Substitutions in a nanobody against Herpetosiphon single-stranded DNA-binding protein

The surface covered by the nanobody consisted of several beta strands and adjoining loops of the target, a single-stranded DNA-binding protein from Herpetosiphon. It mixed charged, aliphatic and aromatic side chains. All structures and binding outcomes here came from computation, and none was measured.

Target sequence: MASDVNLVVIEGRVVNEPEVKVTLGNTSLTTFRIANHRWIPGGEGREGREEVNFLAVSCWGNVADRVAQRVSKGCKVVVKGRWQVRQWQDAESGQQREGHELVADDVAVTHEPRGAER

Starting nanobody: QVQLVESGGGLVQAGGSLRLSCAASGSIFSIIAMGWYRQAPGKQRELVAVIRDGGSTEYADSVEGRSTISSDNAKNTVYLQLSSLKPEDTAVYYCNAFMFSYSGGAEYEDYWGQGTQVTVSS

In silico complex, binder last:
Amino acid sequence: MASDVNLVVIEGRVVNEPEVKVTLGNTSLTTFRIANHRWIPGGEGREGREEVNFLAVSCWGNVADRVAQRVSKGCKVVVKGRWQVRQWQDAESGQQREGHELVADDVAVTHEPRGAER
Amino acid sequence: QVQLVESGGGLVQAGGSLRLSCAASGSIFSIIAMGWYRQAPGKQRELVAVIRDGGSTEYADSVEGRSTISSDNAKNTVYLQLSSLKPEDTAVYYCNAFMFSYSGGAEYEDYWGQGTQVTVSS
């Protein structure tokens, strides 16, 4: 059996300090969110506008450890990974719910915030 | 609010068996993993067994071959079957659930039960 292609590459600015946890069985998890900005040009008398998308990023294992060491709030990063959808049924309402996240295979810092120390 | 309720503990003779249950209730989110820890007096809490979403399992060396973890996803319940019990297995057994939630963003959080006492006499 072959898996379908699932590859996402997204650039964005880290909007919160990455949160580090160790889960059941001593697996590292690092999570953070990025802001992805897109300028949408106008046309025929219409003004352009900015679109901002906030994306959840989860990092596991060795990736989580590296991100915890290298990534902080305000960094600009490129995330390469896969799109993950998790689904569940709300026990009280019976409604189907879902959540979306980018599971990172790699995170590269492309820009550090002004004033960052080395 | 999520609640985890353990049951099935008690006093048992060495060589005996017990089946522990843990039922999750309340505002249940996506369960990533459920499992059991135990803590004997004066010792650190240690992992016993984990079952992950998708069905994979992991066991501590101390209970490998003597335990089986399983789940009933329709009831949000996990079971731990312990056999060939030894006095060293005496501890409070705690259920843990690791959950993913989505309220304006992805969040991971773990929840703990209050524990159930297992006492193995020689």

Residues are numbered sequentially along each chain, without an antibody numbering scheme. Each variant was made from and compared with the template, meaning the best design up to that point.

1. I28G removed a CDR1 side chain that lay against target Ala91. Predicted affinity rose, and the variant became the template. The binder's Gly28, Gly26 and Phe29 formed backbone hydrogen bonds to target Asp90, Glu92 and Trp88, respectively. Glycine's small size and flexibility probably let the loop settle along this edge.

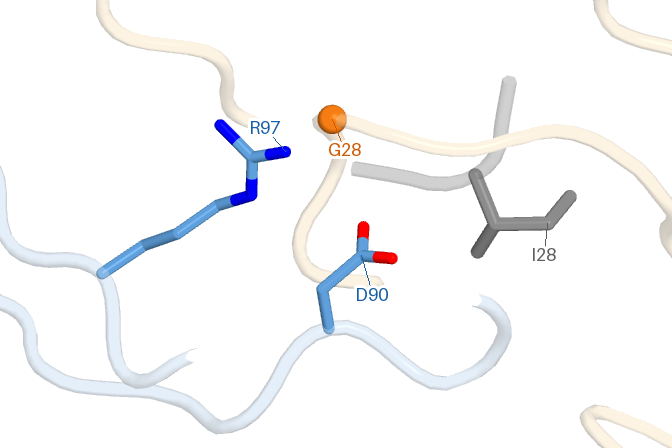
I28G near target Asp90 and Arg97, with the old binder laid onto the new pose, the old side chain gray, the new residue orange and target residues blue. The close-ups each come from a single predicted structure, whose polar contacts are dashed; a bond that most other predictions lack is treated as absent in the text.

2. S30K lengthened a CDR1 residue that rested on target Trp88. The modelled consequence for complex formation was a gain, and the substitution was kept. Lys30 packed against target Arg86 and Trp88 and hydrogen-bonded to the Gln87 backbone, suggesting that a long chain with a polar tip suited this site.

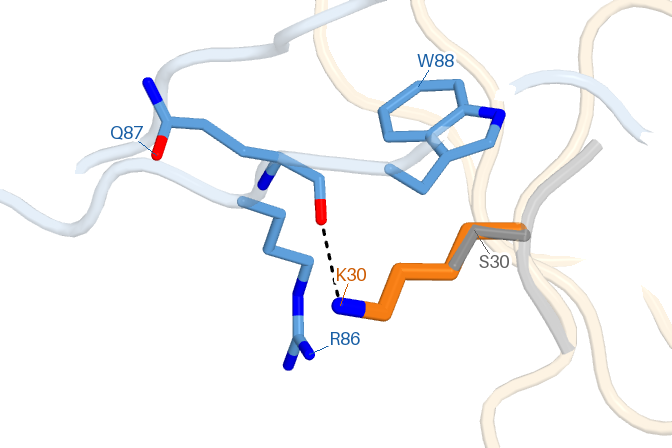
S30K with target Arg86, Gln87 and Trp88.

3. Y102L replaced a CDR3 ring lying on target Gly99 and His100. The complex was predicted to be much less stable. Leu102 contacted target Trp88 and Arg97 instead. A flat ring can lie close over a glycine, a fit that branched leucine probably could not reproduce.

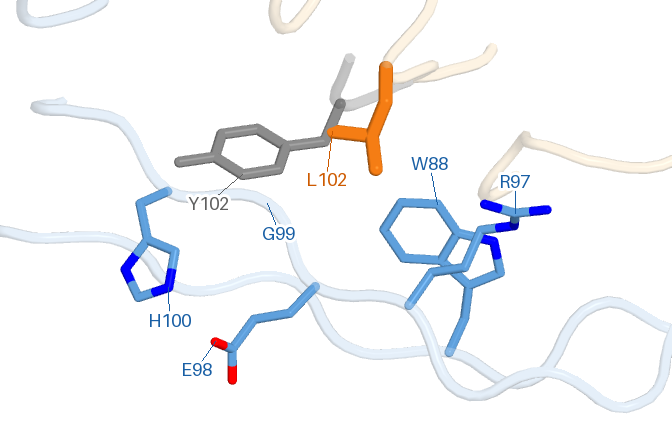
Y102L with target Trp88, Arg97, Gly99 and His100.

4. G105D put an acid at a CDR3 position with no steady target contact. Compared with the template, the variant showed a large predicted loss of affinity. It could not be placed reliably on the target, so no contacts explained the loss.

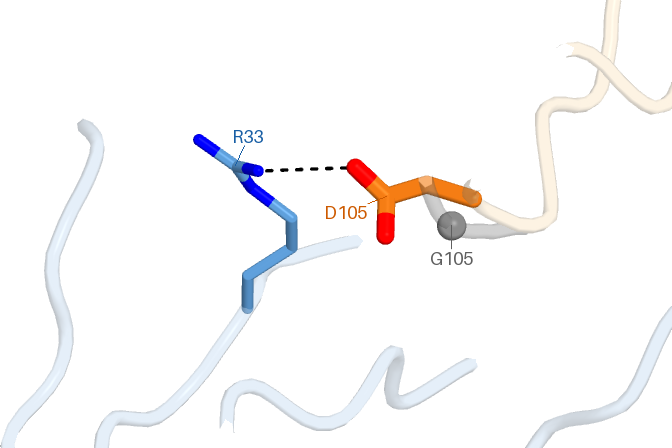
G105D with target Arg33.

5. M34W enlarged a CDR1 residue that only grazed target Leu24. Predicted affinity was about level, and the template stayed. Trp34 made equally little contact, so the added bulk apparently offered the interface nothing.

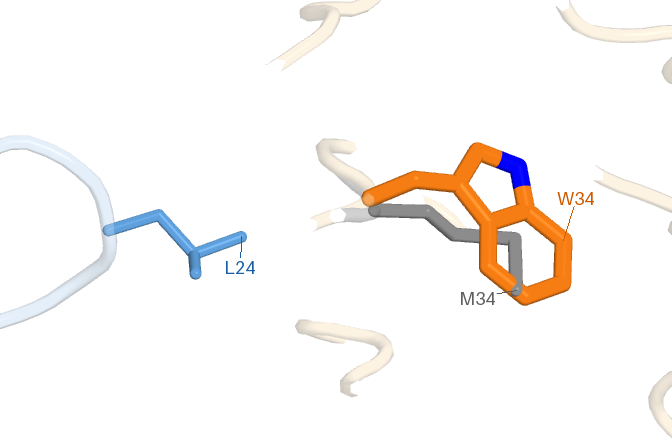
M34W with target Leu24.

6. A33E, D53E and E58K were combined. In CDR1, Ala33 had packed against target Leu24. In CDR2, Asp53 had no steady contact in this template, and Glu58 brushed target Gly25. The modelled complex formed about as well as before, and none of the three was kept. Glu33 hydrogen-bonded to the target backbone at Leu24 and Gly25, Lys58 did so at Gly25, and Glu53 formed a salt bridge with target Arg86. The binder's Arg52 lost its bond to the Leu24 backbone, so gains and losses may have cancelled.

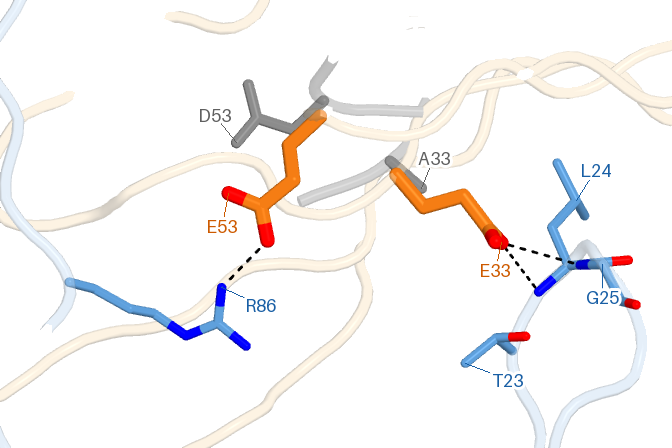
A33E and D53E with target Thr23, Leu24, Gly25 and Arg86.

7. Y108E replaced a CDR3 tyrosine that packed against target Leu29, Trp60 and Glu101 and hydrogen-bonded to Arg86 and Glu101. The complex was expected to be far less stable, and no dependable pose emerged. Glutamate lacked the ring's broad surface and would probably have brought like charge near target Glu101.

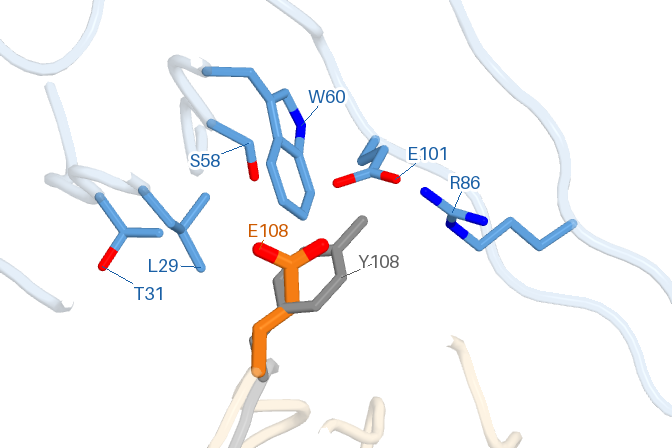
Y108E, laid onto the earlier design's pose, with target Leu29, Trp60, Arg86 and Glu101.

8. G35R added a long, charged side chain where CDR1 skimmed target Leu24. Relative to the template, predicted affinity fell steeply, and the variant's position on the target was uncertain. Arginine may have crowded the space that held this leucine.

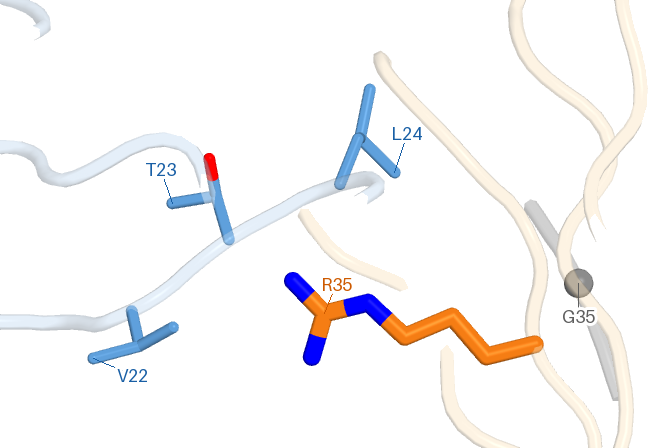
G35R with target Val22, Thr23 and Leu24.

9. I32V shortened a CDR1 side chain that packed against target Arg86. Computed affinity went down. Val32 hardly reached the arginine, suggesting that isoleucine's extra carbon provided useful packing.

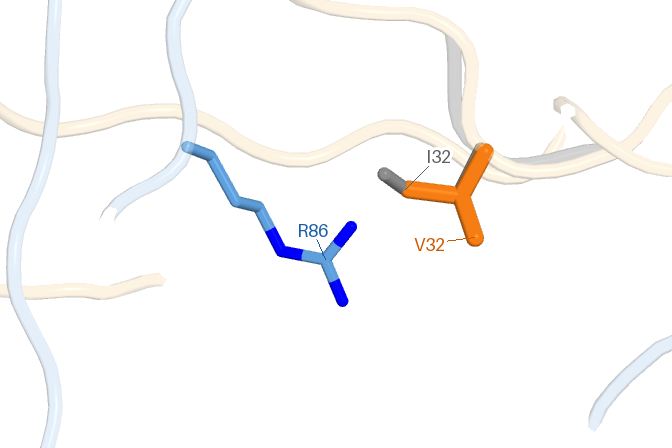
I32V with target Arg86.

10. Y108S removed the ring that contacted target Leu29, Trp60, Arg86 and Glu101. The predicted effect on complex formation was a large loss, again without a reliable pose. Serine is uncharged and has a hydroxyl, so the missing ring and its reach were the likely cause common to both Tyr108 variants.

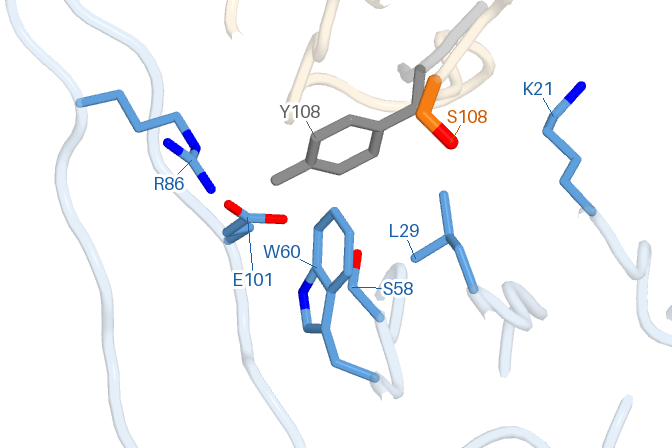
Y108S, laid onto the earlier design's pose, with target Leu29, Trp60, Arg86 and Glu101.

11. Y102F took the hydroxyl off the ring lying on target Gly99 and His100. The complex was predicted to be less stable, though the loss was smaller than with leucine. Phe102 kept both contacts. The hydroxyl therefore seemed to matter, but the contacts did not show why.

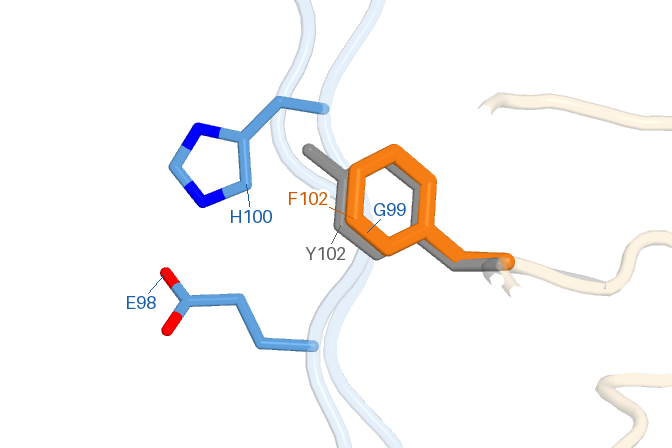
Y102F with target Glu98, Gly99 and His100.

12. F29I, K30Y and Y102K were made together. The binder's Phe29 had a backbone bond to target Trp88, Lys30 contacted target Arg86, Gln87 and Trp88, and Tyr102 covered target Gly99 and His100. Against the template, the variant showed a large predicted loss of affinity and gave no trustworthy pose. Losing Tyr102 was a plausible contributor, but the three effects could not be separated.

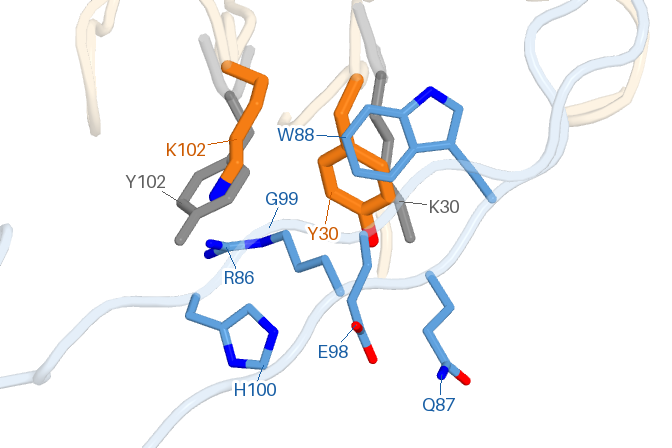
K30Y and Y102K with target Arg86, Gln87, Trp88, Gly99 and His100.

13. R52N and E58K in CDR2 accompanied Y102L. Arg52 had hydrogen-bonded to the backbone of target Leu24, Glu58 had brushed target Gly25, and Tyr102 had lain on target Gly99 and His100. Predicted affinity dropped sharply. Asn52 made no steady contact, Lys58 bonded to the Gly25 backbone, and Leu102 again moved to target Trp88 and Arg97. Y102L had caused a large loss alone and may have sufficed here.

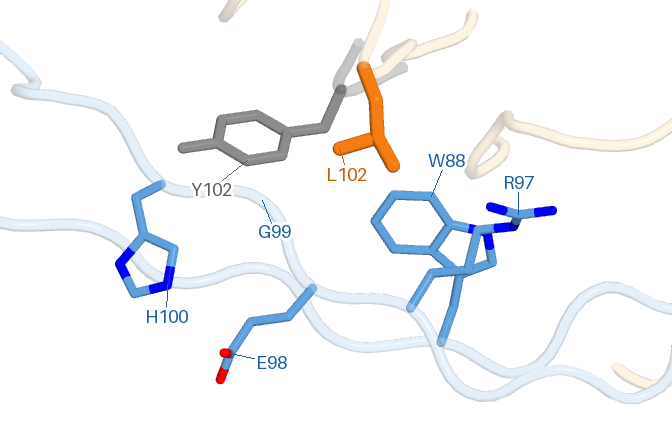
Y102L with target Trp88, Arg97, Gly99 and His100.

14. F100W enlarged a CDR3 ring that packed against target Arg86, Trp88 and Gly99. The modelled result for complex formation was a loss. Trp100 kept those partners and added packing and a hydrogen bond with target Glu101. These extra contacts did not explain the outcome, although the larger ring may have strained the fit.

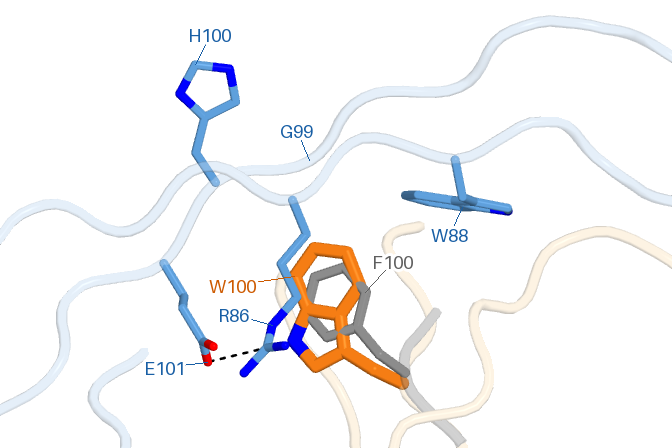
F100W with target Arg86, Trp88, Gly99 and Glu101.

15. D53E and G54D in CDR2 were combined with G105D in CDR3, all at positions without steady target contact. The complex was predicted to be more stable, and this variant became the template. Glu53 formed a salt bridge with target Arg86, and Asp105 formed one with target Arg33, while Asp54 found no steady partner. The binder's Leu47 gained packing on target Leu24, and its Phe98 on target Lys21, while its Ala33 packing and Arg52 hydrogen bond at Leu24 were lost. Charge pairing probably helped, but G105D alone had been strongly unfavorable, so the gain could be credited only to the combination.

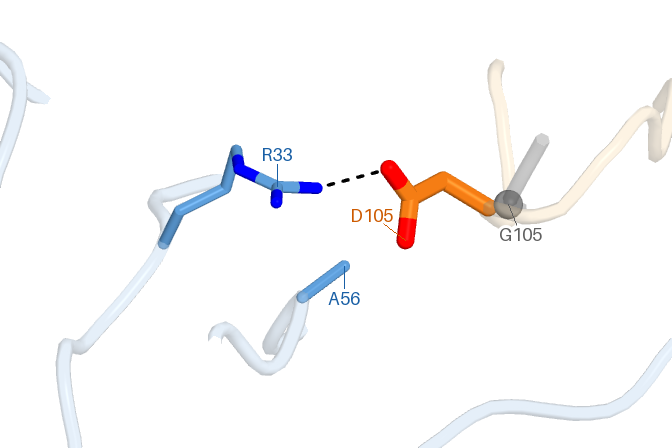
G105D with target Arg33 and Ala56.

16. Y102L was applied to the new template, in which Tyr102 still lay on target Gly99 and His100. Compared with that template, predicted affinity was far lower. Leu102 shifted to target Trp88 and Arg97, and the binder's Leu47 came off target Leu24. The added salt bridges apparently did not make the ring dispensable.

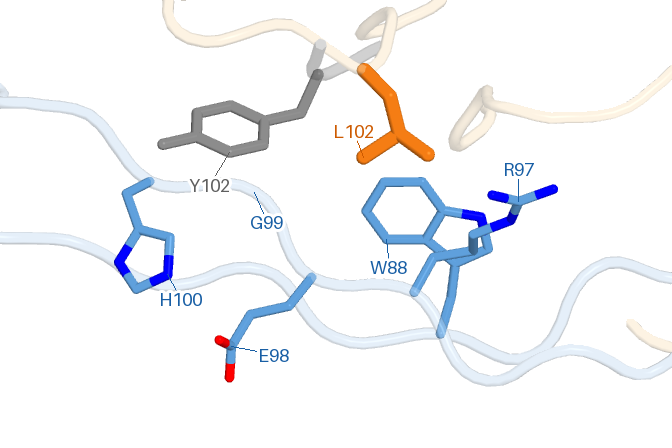
Y102L with target Trp88, Arg97, Gly99 and His100.

17. M99V, Y102L and G104R altered CDR3. Of the old residues, only Tyr102 had steady contacts, with target Gly99 and His100. Computed affinity fell heavily. Val99 and Arg104 found no steady partners, Leu102 turned to target Trp88 and Arg97, and the binder's Ala106 lost its packing on target Glu101. The result resembled Y102L alone and said little about the other two substitutions.

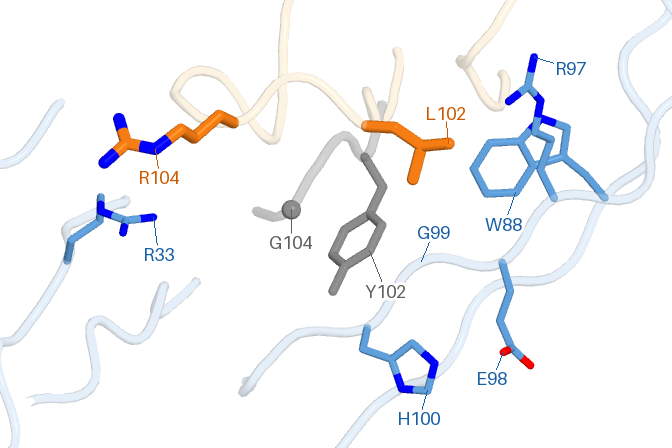
Y102L and G104R with target Arg33, Trp88, Arg97, Gly99 and His100.

18. A33E replaced a CDR1 alanine that now only grazed target Leu24. The predicted consequence for complex formation was a loss. Glu33 hydrogen-bonded to target Thr23 and to the backbone of Leu24 and Gly25. The cost of partly burying a charge may have offset these bonds, which had also brought no net gain in variant 6.

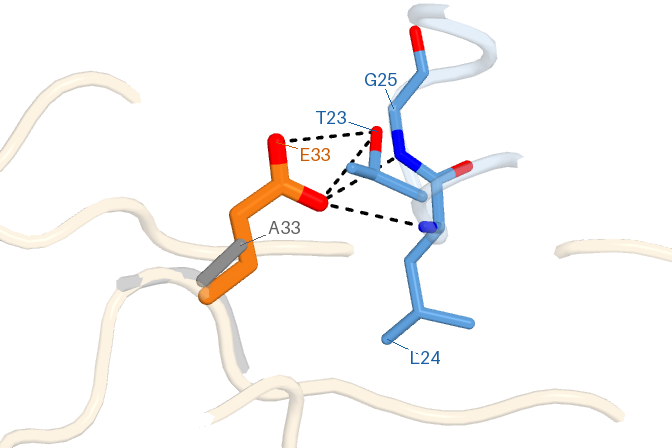
A33E with target Thr23, Leu24 and Gly25.

19. G104R, on its own, replaced a CDR3 glycine with no steady target contact. The complex was expected to be much less stable. Arg104 came close to target Arg33, and the binder's Leu47, Phe98 and Tyr102 lost packing on target Leu24, Lys21 and His100, respectively. Charge repulsion or lost glycine flexibility may have disturbed the pose.

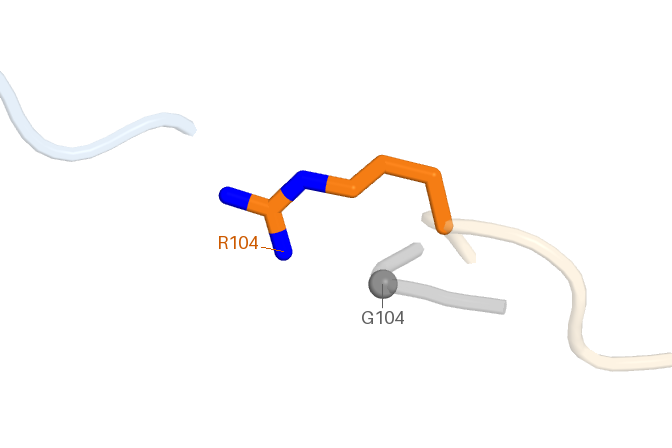
G104R, with no target residue close enough to be drawn.

The best design overall was variant 15, carrying I28G, S30K, D53E, G54D and G105D. It was predicted to bind far better than the starting nanobody, with moderate confidence in the modelled interface.

Final nanobody: QVQLVESGGGLVQAGGSLRLSCAASGSGFKIIAMGWYRQAPGKQRELVAVIREDGSTEYADSVEGRSTISSDNAKNTVYLQLSSLKPEDTAVYYCNAFMFSYSGDAEYEDYWGQGTQVTVSS

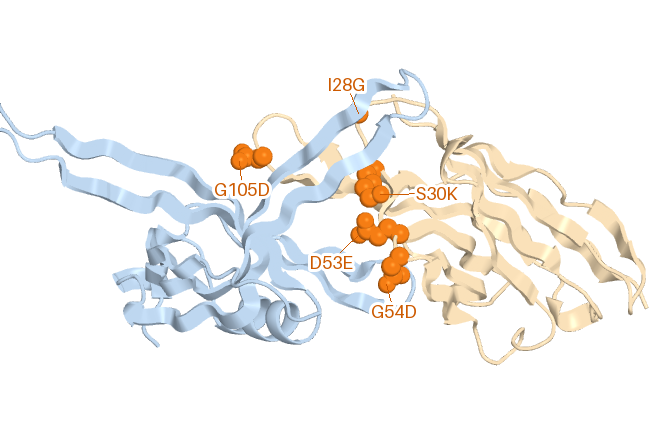
The whole final complex, with the target pale blue, the binder pale orange and the side chains that differ from the start as orange spheres.

The predictions favored an interface carried by CDR3 aromatics: Tyr108 against target Leu29, Trp60 and Glu101, Tyr102 over target Gly99 and His100, and Phe100 against target Arg86, Trp88 and Gly99. In CDR1, they favored glycine at 28, allowing backbone bonds along the target from Trp88 to Glu92, lysine at 30 against target Trp88, and isoleucine at 32 against target Arg86. Acids at binder positions 53 and 105, facing target Arg86 and Arg33, were favored as a set with Asp54. The binder's Tyr37, Leu47, Val50 and Asn96 surrounded target Leu24, and its Phe98 covered target Lys21, Thr23 and Leu29, although none of those five binder residues was varied.

The predictions argued against replacing Tyr102 or Tyr108, enlarging Phe100, shortening Ile32, or giving the binder arginine at 35 or 104 or glutamate at 33. Extra hydrogen bonds did not reliably improve predicted binding, and Asp105 was unfavorable without its companion substitutions.